# Fitting a nanobody to an acidic face of acyl carrier protein

A surface rich in aspartate and glutamate poses a chemical problem. Carboxylates are well hydrated, and a binder that covers them must make up for the water they lose. On the target here, a bacterial acyl carrier protein, such groups lay among nonpolar side chains on helices and adjoining loops.

Target sequence: MSVDTKVKDILLEILDIKEEDIVPTATFIDDLGATSIDLVEIFTAFENTFNVRIDSQAGGKVKTVQDAIDLVQAALTQKGAAS

Starting nanobody (VHH): QVQLQESGGGLVQAGGSLRLSCAASGTTRGRRTYGWYRQAPGKEREFVAAINFIYKTDYADSVKGRFTISRDNAKNTVYLQMNSLKPEDTAVYYCAVIVRPRGSSEEETYWGQGTQVTVSS

Folding the sequences together gives this model.
């Protein structure tokens, strides 16, 4: 299962949104209605799902769905290089 | 209104592996925790593994390192990969899901019918 698909599944469970709302340019706060608490839960789910660590400064720069996918992919690349 | 159906049980020799599946049908709204439980004849049902809505996993000490819980939300299915099976793992394995709708204080728990796992020595 791709990173994109797993990210989408996580968003659908945590946020009260429809699958069609999840487009790369959608912003978490303005378009998807995420709160600060929702974002913390989303990033925790990313860490657990992908077995990566997401630094709070990097997470704070995430605005869109594509930003979140890029963050997870970058974390996975660093994990693969370190192992 | 959730129905759970387990599959993948059977007879296996000690040291072997099985993969259990639990498919959920019906509407499951909200944040979900899936769990596997087991019950041997004459014993109480015991916790095996769980995976919650933030994908954090938890395992009974007796299965740590041998069993792995996972979920596939696209198929609405949870799995239990069981490796290095021992005769003491023999039991009926039950799938459960606890659903807490967003904005609700109520939880709803649904159970499957169970699938038999028999590990021969």
């Amino acid at each position: 299962m791709s990173v994109d698909t797993k990210v989408k599944d996580i968003l659908l469970e945590i946020l009260d949104i429809k699958e069609e709302d999840i487009v790369p340019t959608a912003t978490f706060i303005d378009d998807l209605g995420a709160t600060s608490i929702d974002l913390v839960e989303i990033f925790t789910a990313f860490e657990n799902t992908f077995n990566v660590r997401i630094d709070s400064q990097a997470g704070g720069k995430v605005k869109t769905v594509q930003d979140a996918i890029d963050l997870v992919q970058a974390a996975l690349t660093q994990k693969g290089a370190a192992s | 209104q959730v129905q759970l159906q387990e599959s993948g049980g059977g007879l296996v020799q000690a040291g072997g592996s099985l993969r259990l599946s639990c498919a959920a049908s019906g509407t499951t709204r909200g944040r979900r925790t899936y769990g596997w439980y087991r019950q041997a004849p004459g014993k109480e049902r015991e916790f095996v593994a769980a995976i919650n809505f933030i994908y954090k996993t938890d395992y009974a000490d007796s299965v740590k390192g041998r069993f792995t819980i996972s979920r596939d939300n696209a198929k609405n299915t949870v799995y239990l990969q069981m490796n290095s099976l021992k005769p003491e793992d023999t039991a009926v394995y039950y799938c459960a899901v606890i659903v807490r709708p967003r904005g609700s204080s109520e939880e709803e728990t649904y159970w499957g019918q169970g699938t038999q796992v028999t590990v021969s020595s």

All structures and binding outcomes here are predictions, with no affinity measurements behind them. Residues are numbered sequentially along each chain, not by an antibody scheme. Each variant was built from and compared with the parent sequence, meaning the best design up to that point.

## G30K, R31F and R32H

Three adjacent CDR1 mutations, G30K, R31F and R32H, made a poorer predicted binder. Neither this variant nor the starting nanobody could be placed reliably on the target, so no contacts explained the difference. Trading two arginines for a lysine and a mostly neutral histidine lowered the loop's positive charge, which may have mattered against an acidic protein. The starting design remained the parent sequence.

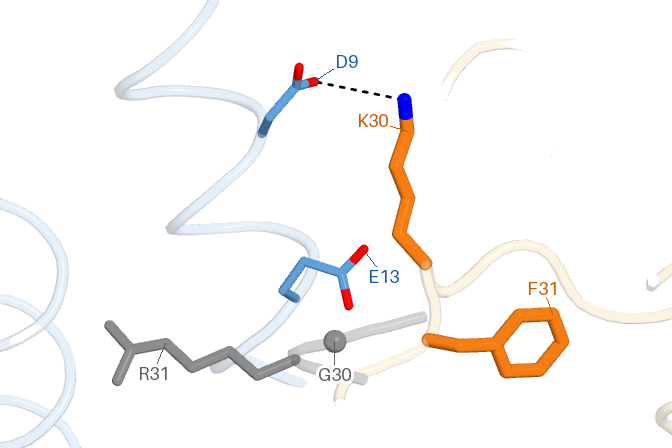
R31F and G30K near target Asp9 and Glu13, with the old binder overlaid on the new pose, old side chains in gray, new ones in orange and target residues in blue. These views use one predicted model apiece and draw its polar contacts as dashes; the description keeps to bonds found in a majority of the models.

## G30A and K56S

With G30A in CDR1 and K56S in CDR2, computed binding went up. The nanobody now adopted a defined pose, with its Ala30 grazing target Glu13 and its Ser56 grazing target Asn48. Such light contacts explained little. Alanine may have restrained the loop, or serine may have fitted more easily than lysine, but their effects were not separated. Both mutations were carried forward.

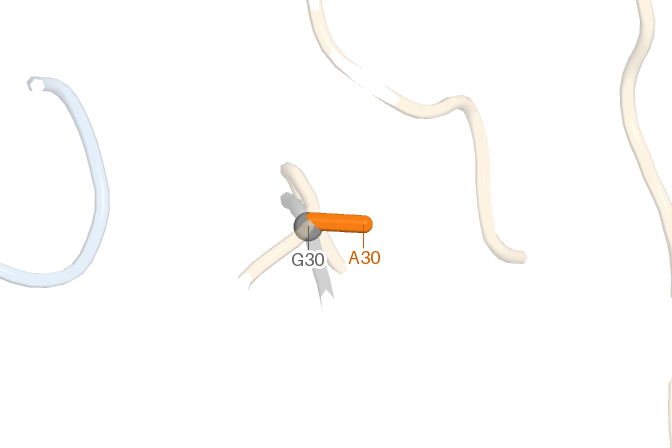
G30A in the binder, with no target residue near enough to be drawn.

## I54T

The CDR2 mutation I54T left predicted binding about the same. Binder Ile54 had rested against target Glu41 and Ala45, with its backbone hydrogen-bonded to Asn48. Threonine, also branched at the beta carbon, kept these contacts and added target Thr44. Elsewhere, binder Arg29 gained a salt bridge to target Asp16, and binder Asp72 no longer sat near the like charge of target Asp9. These attractive-looking changes brought no clear gain, and the parent sequence was kept.

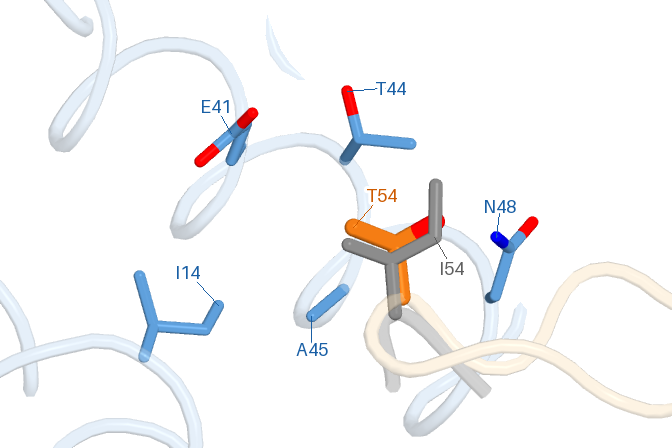
I54T beside target Ile14, Glu41, Thr44, Ala45 and Asn48.

## R31L and I54V

The variant combining R31L with I54V was predicted to bind far more weakly. In the parent sequence, Arg31 formed salt bridges with target Asp38 and Glu41 and a hydrogen bond to the backbone of target Ile14. Leucine could supply none of these, while valine shortened the side chain facing target Glu41 and Ala45. The pose became uncertain, and the pair was dropped without showing how much each mutation had cost.

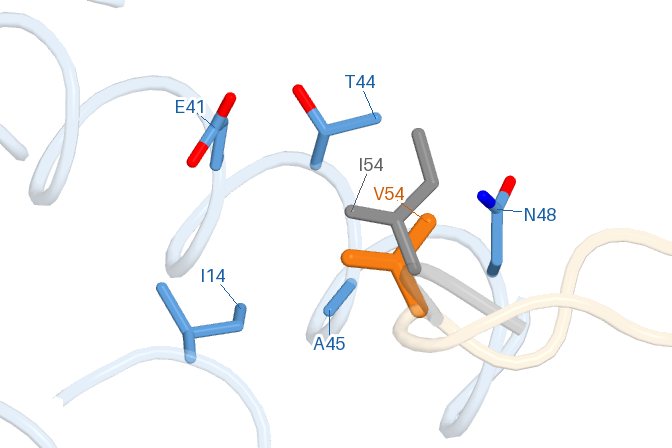
I54V overlaid on the earlier pose, near target Glu41, Thr44, Ala45 and Asn48.

## F53M

Computed binding fell sharply with F53M in CDR2. The binder's Phe53 ring had lain against target Glu13, Ile14 and Glu41, whereas the methionine variant had no dependable placement. Both side chains are nonpolar, so shape probably mattered: a flat, rigid ring can cover the hydrocarbon stems of glutamates with less loss of freedom than a flexible chain. Phe53 stayed.

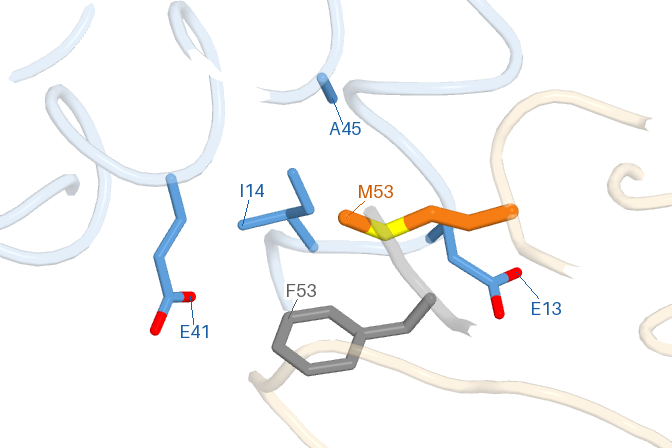
F53M among target Glu13, Ile14, Glu41 and Ala45.

## R29F and R32A

Changing two CDR1 arginines through R29F and R32A gave a much poorer predicted binder. Binder Arg29 had leaned on target Leu12, and binder Arg32 had held target Glu13 through a salt bridge and a hydrogen bond from its own backbone. No clear pose survived. Loss of that salt bridge was a plausible cause, although the ring at position 29 could also have contributed. Neither mutation was kept.

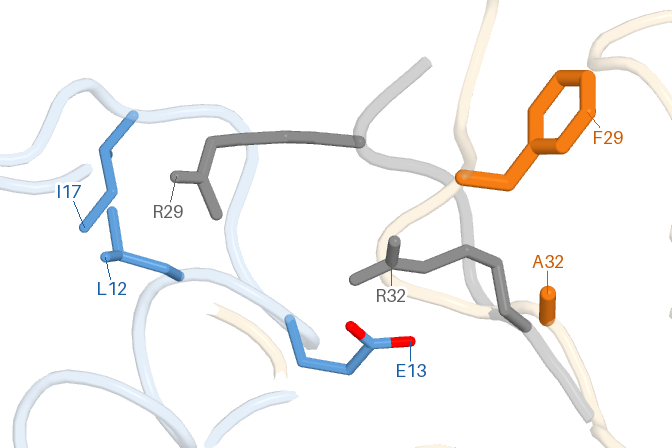
R29F and R32A overlaid on the earlier pose, with target Leu12, Glu13 and Ile17.

## R31L

R31L on its own ranked far worse than the parent sequence. The model again could not settle on a pose, so this mutation was enough to disrupt the predicted complex without I54V. Arginine's guanidinium group can balance neighboring carboxylates while donating a hydrogen bond to a backbone carbonyl. Leucine presumably left target Asp38, Glu41 and the Ile14 backbone without that partner. Binder Arg31 was retained.

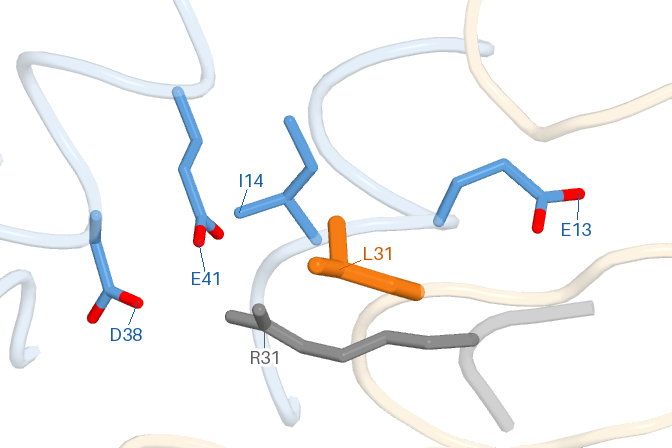
R31L with target Glu13, Ile14, Asp38 and Glu41.

## Y55W

With Y55W in CDR2, the nanobody was predicted to bind much more tightly. Binder Tyr55 had contacted target Ile10, and tryptophan kept that contact while extending to target Glu13. Its larger, fused ring probably covered both the isoleucine and the nonpolar part of the glutamate. As the only change, Y55W could be credited with the gain, and it entered the parent sequence.

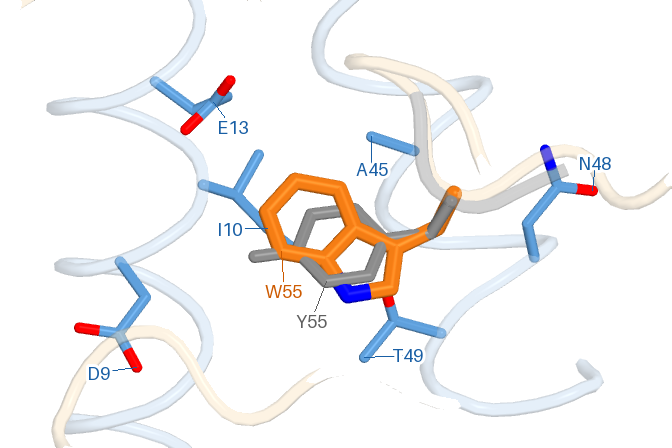
Y55W near target Asp9, Ile10, Glu13, Ala45, Asn48 and Thr49.

## I54T, I98S and E108S

Joining I54T to the CDR3 mutations I98S and E108S produced a better predicted binder. Like the isoleucine before it, binder Thr54 sat against target Glu41, Thr44 and Ala45 and made the backbone hydrogen bond to Asn48. Binder positions 98 and 108 had no lasting contact with the target before or after, and binder Phe53 lost its contact with target Ile14.

The contacts therefore did not account for the gain. E108S may have eased long-range repulsion from the acidic target, but it was never tested alone. All three mutations were carried forward.

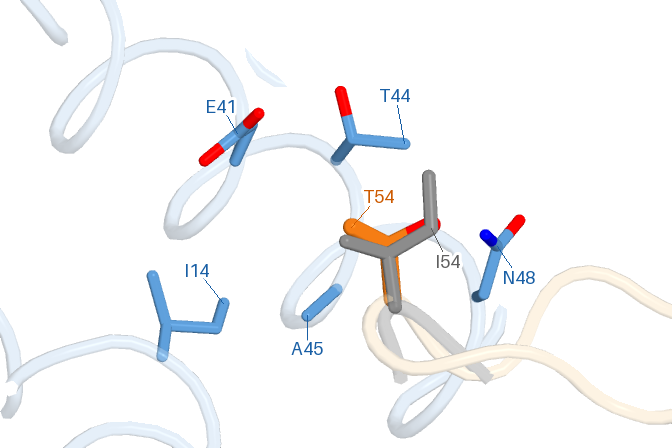
I54T facing target Ile14, Glu41, Thr44, Ala45 and Asn48.

## F53S, W55G and R102P

A variant carrying F53S, W55G and R102P was far less likely to bind, by the model. It lacked the Phe53 ring that had met target Glu13 and Glu41, and the Trp55 ring that had met target Ile10 and Glu13. In CDR3, it also lost Arg102's salt bridge to target Asp38 and hydrogen bond to the backbone of target Gly33. With so much removed at once, the resulting uncertain pose could not be traced to one mutation. The variant was discarded.

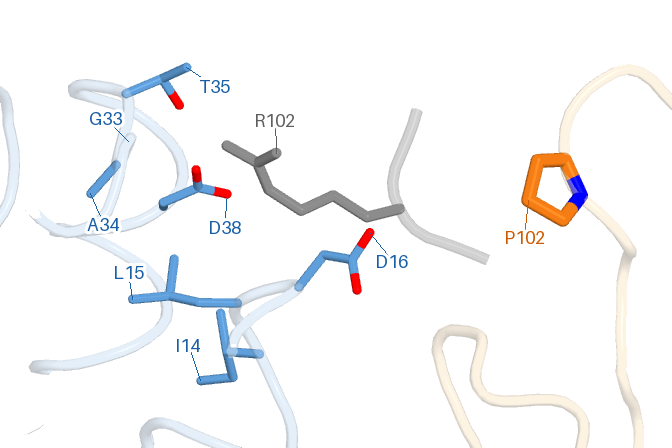
R102P overlaid on the earlier pose, near target Gly33, Ala34, Thr35 and Asp38.

## A30Y and W55Y

A30Y together with the reversion W55Y sent computed binding steeply down. Binder Trp55 had spanned target Ile10 and Glu13, and binder Ala30 had only brushed Glu13; the variant had no trustworthy pose. Reversing Y55W probably explained part of the fall. Earlier designs had held a pose with Tyr55, however, suggesting that a bulky residue at position 30 added a penalty. The parent sequence stood.

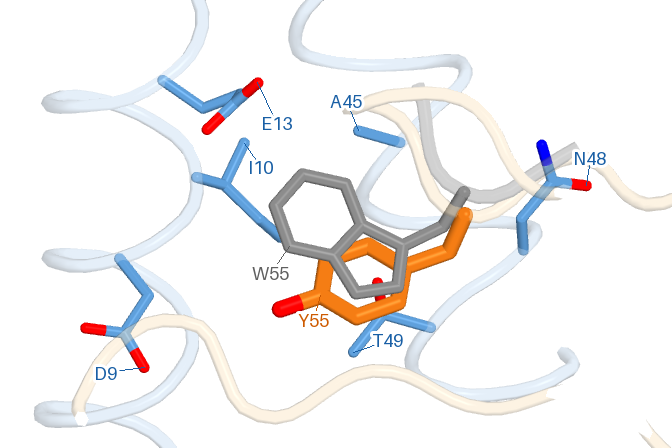
W55Y overlaid on the earlier pose, near target Ile10, Glu13, Ala45 and Thr49.

## D58E

The D58E variant ranked about level with the parent sequence. At this CDR2 position, neither aspartate nor glutamate engaged the target consistently. Lengthening the side chain by one methylene while preserving its charge apparently mattered little, and Asp58 was kept.

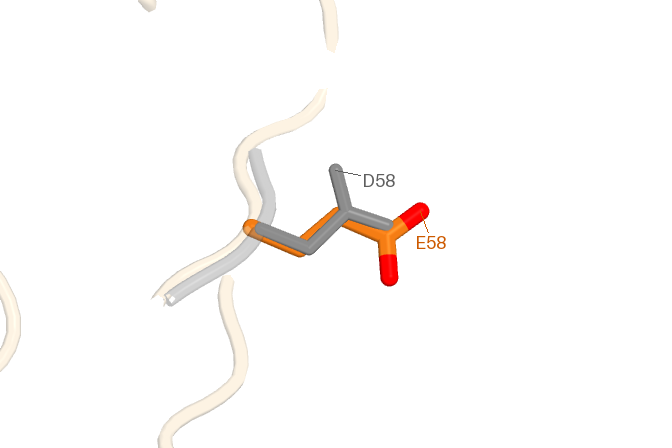
D58E in the binder, with no target residue within drawing distance.

## S105Y

Introducing S105Y into CDR3 gave a variant predicted to bind more weakly. Neither the serine nor the tyrosine made persistent contact with the target, so the interface offered no explanation. An indirect effect on loop shape was possible. The mutation was not adopted.

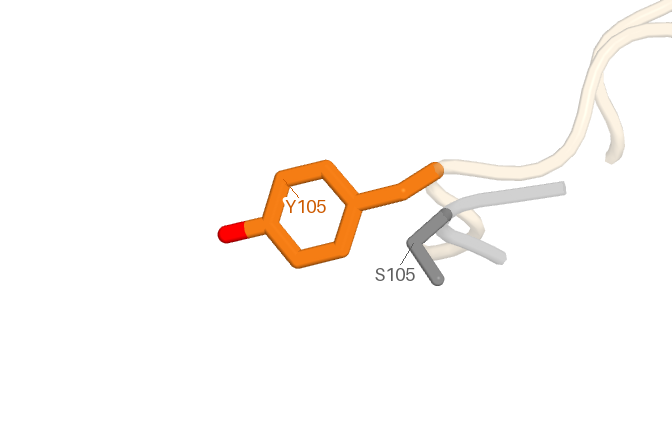
S105Y in the binder, with no target residue close enough to appear.

## T28S, A30G and S105Y

When T28S and A30G accompanied S105Y, computed binding was essentially unchanged. Binder positions 28 and 105 still formed no stable target contacts, and Gly30 skimmed target Glu13 as alanine had. Since S105Y alone had ranked worse, the CDR1 changes seemed to offset its cost, though the contacts did not show how. The parent sequence was retained.

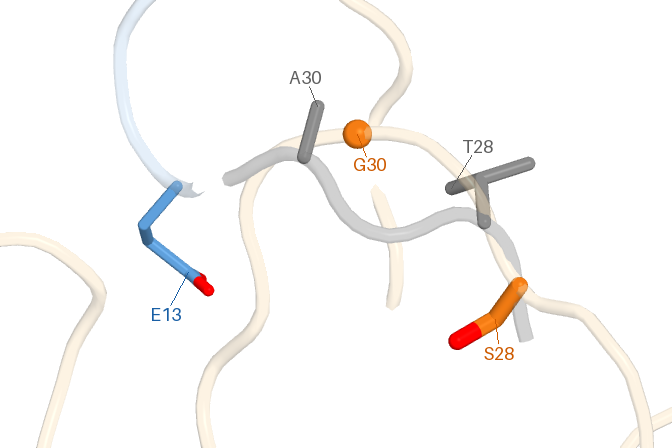
A30G and T28S with target Glu13.

## T54I, W55H and D58E

The combination of T54I, W55H and D58E ranked far worse. Binder Thr54 had contacted target Glu41, Thr44, Ala45 and Asn48, and Trp55 had covered target Ile10 and Glu13, but the variant could not be positioned with confidence. Ile54 and Glu58 had each been tolerated before, making the smaller, more polar ring of His55 the likeliest cause, although it was not isolated. None of the three was kept.

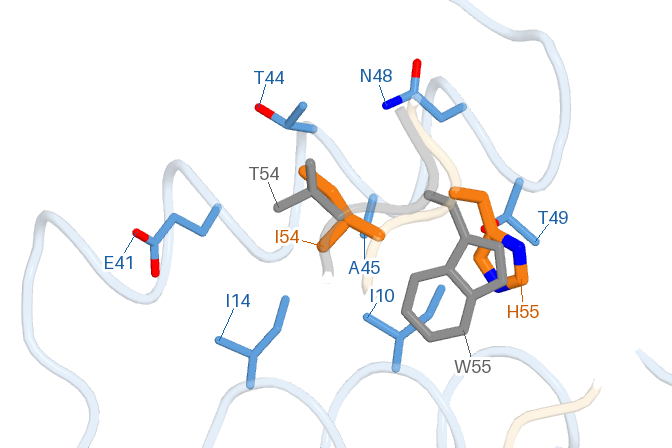
T54I and W55H overlaid on the earlier pose, near target Ile10, Glu41, Thr44, Ala45 and Asn48.

## A30G and S105Y

Pairing A30G with S105Y yielded about as good a predicted binder as the parent sequence. Binder position 30 kept its faint contact with target Glu13, and position 105 remained unengaged. T28S was thus unnecessary for offsetting S105Y, and Ala30 appeared dispensable in this background. The parent sequence did not change.

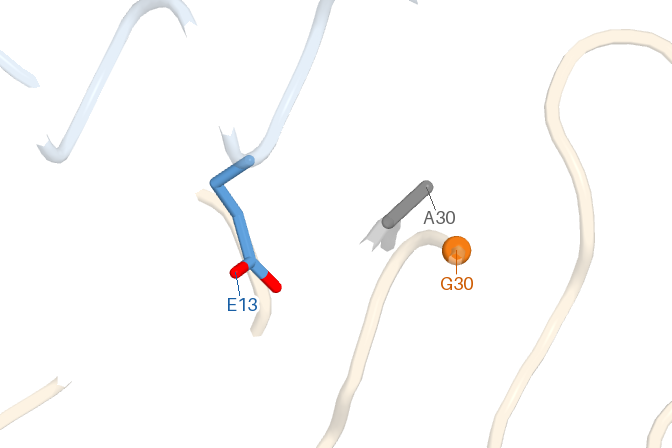
A30G beside target Glu13.

## The final design

The best design was the variant that added I54T, I98S and E108S to the earlier G30A, K56S and Y55W. It ranked far better than the starting nanobody, although its interface was predicted with only moderate confidence.

Final sequence: QVQLQESGGGLVQAGGSLRLSCAASGTTRARRTYGWYRQAPGKEREFVAAINFTWSTDYADSVKGRFTISRDNAKNTVYLQMNSLKPEDTAVYYCAVSVRPRGSSEESTYWGQGTQVTVSS

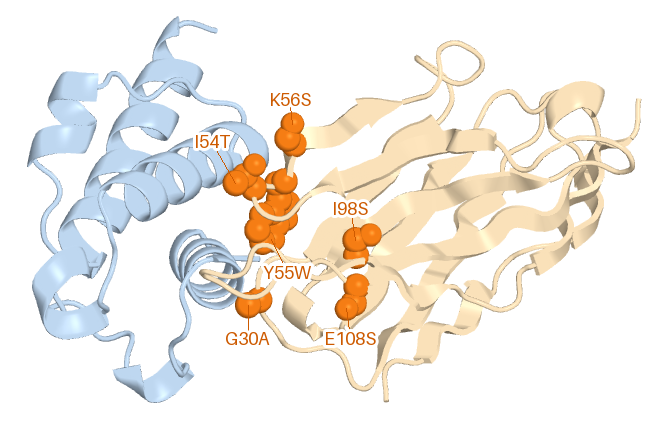
The whole final complex, with the target in pale blue, the binder in pale orange and side chains that differ from the start as orange spheres.

## What the predictions favored at this site

The predictions favored arginines facing the target's carboxylates. Binder Arg31 bridged target Asp38 and Glu41 and hydrogen-bonded to Glu13 and the Ile14 backbone, while binder Arg102 engaged target Asp38 and the Gly33 backbone. Target Glu13 was a hub, with salt bridges from binder Arg32 and framework Arg71, and a hydrogen bond from framework Asn73, which also lay against target Asp9. Of these binder residues, only Arg31 was mutated alone.

Beside those charges, the model preferred broad aromatic rings: phenylalanine at binder position 53, over target Glu13 and Glu41, and tryptophan at 55, over target Ile10 and Glu13. Binder position 54 accepted threonine or isoleucine, its hydrogen bond coming from the backbone, and position 30 accepted alanine or glycine.

The predictions argued most clearly against replacing Arg31 with a nonpolar side chain or giving up the rings of Phe53 and Trp55. Less directly, they argued against removing the other interface arginines or placing a bulky residue at position 30.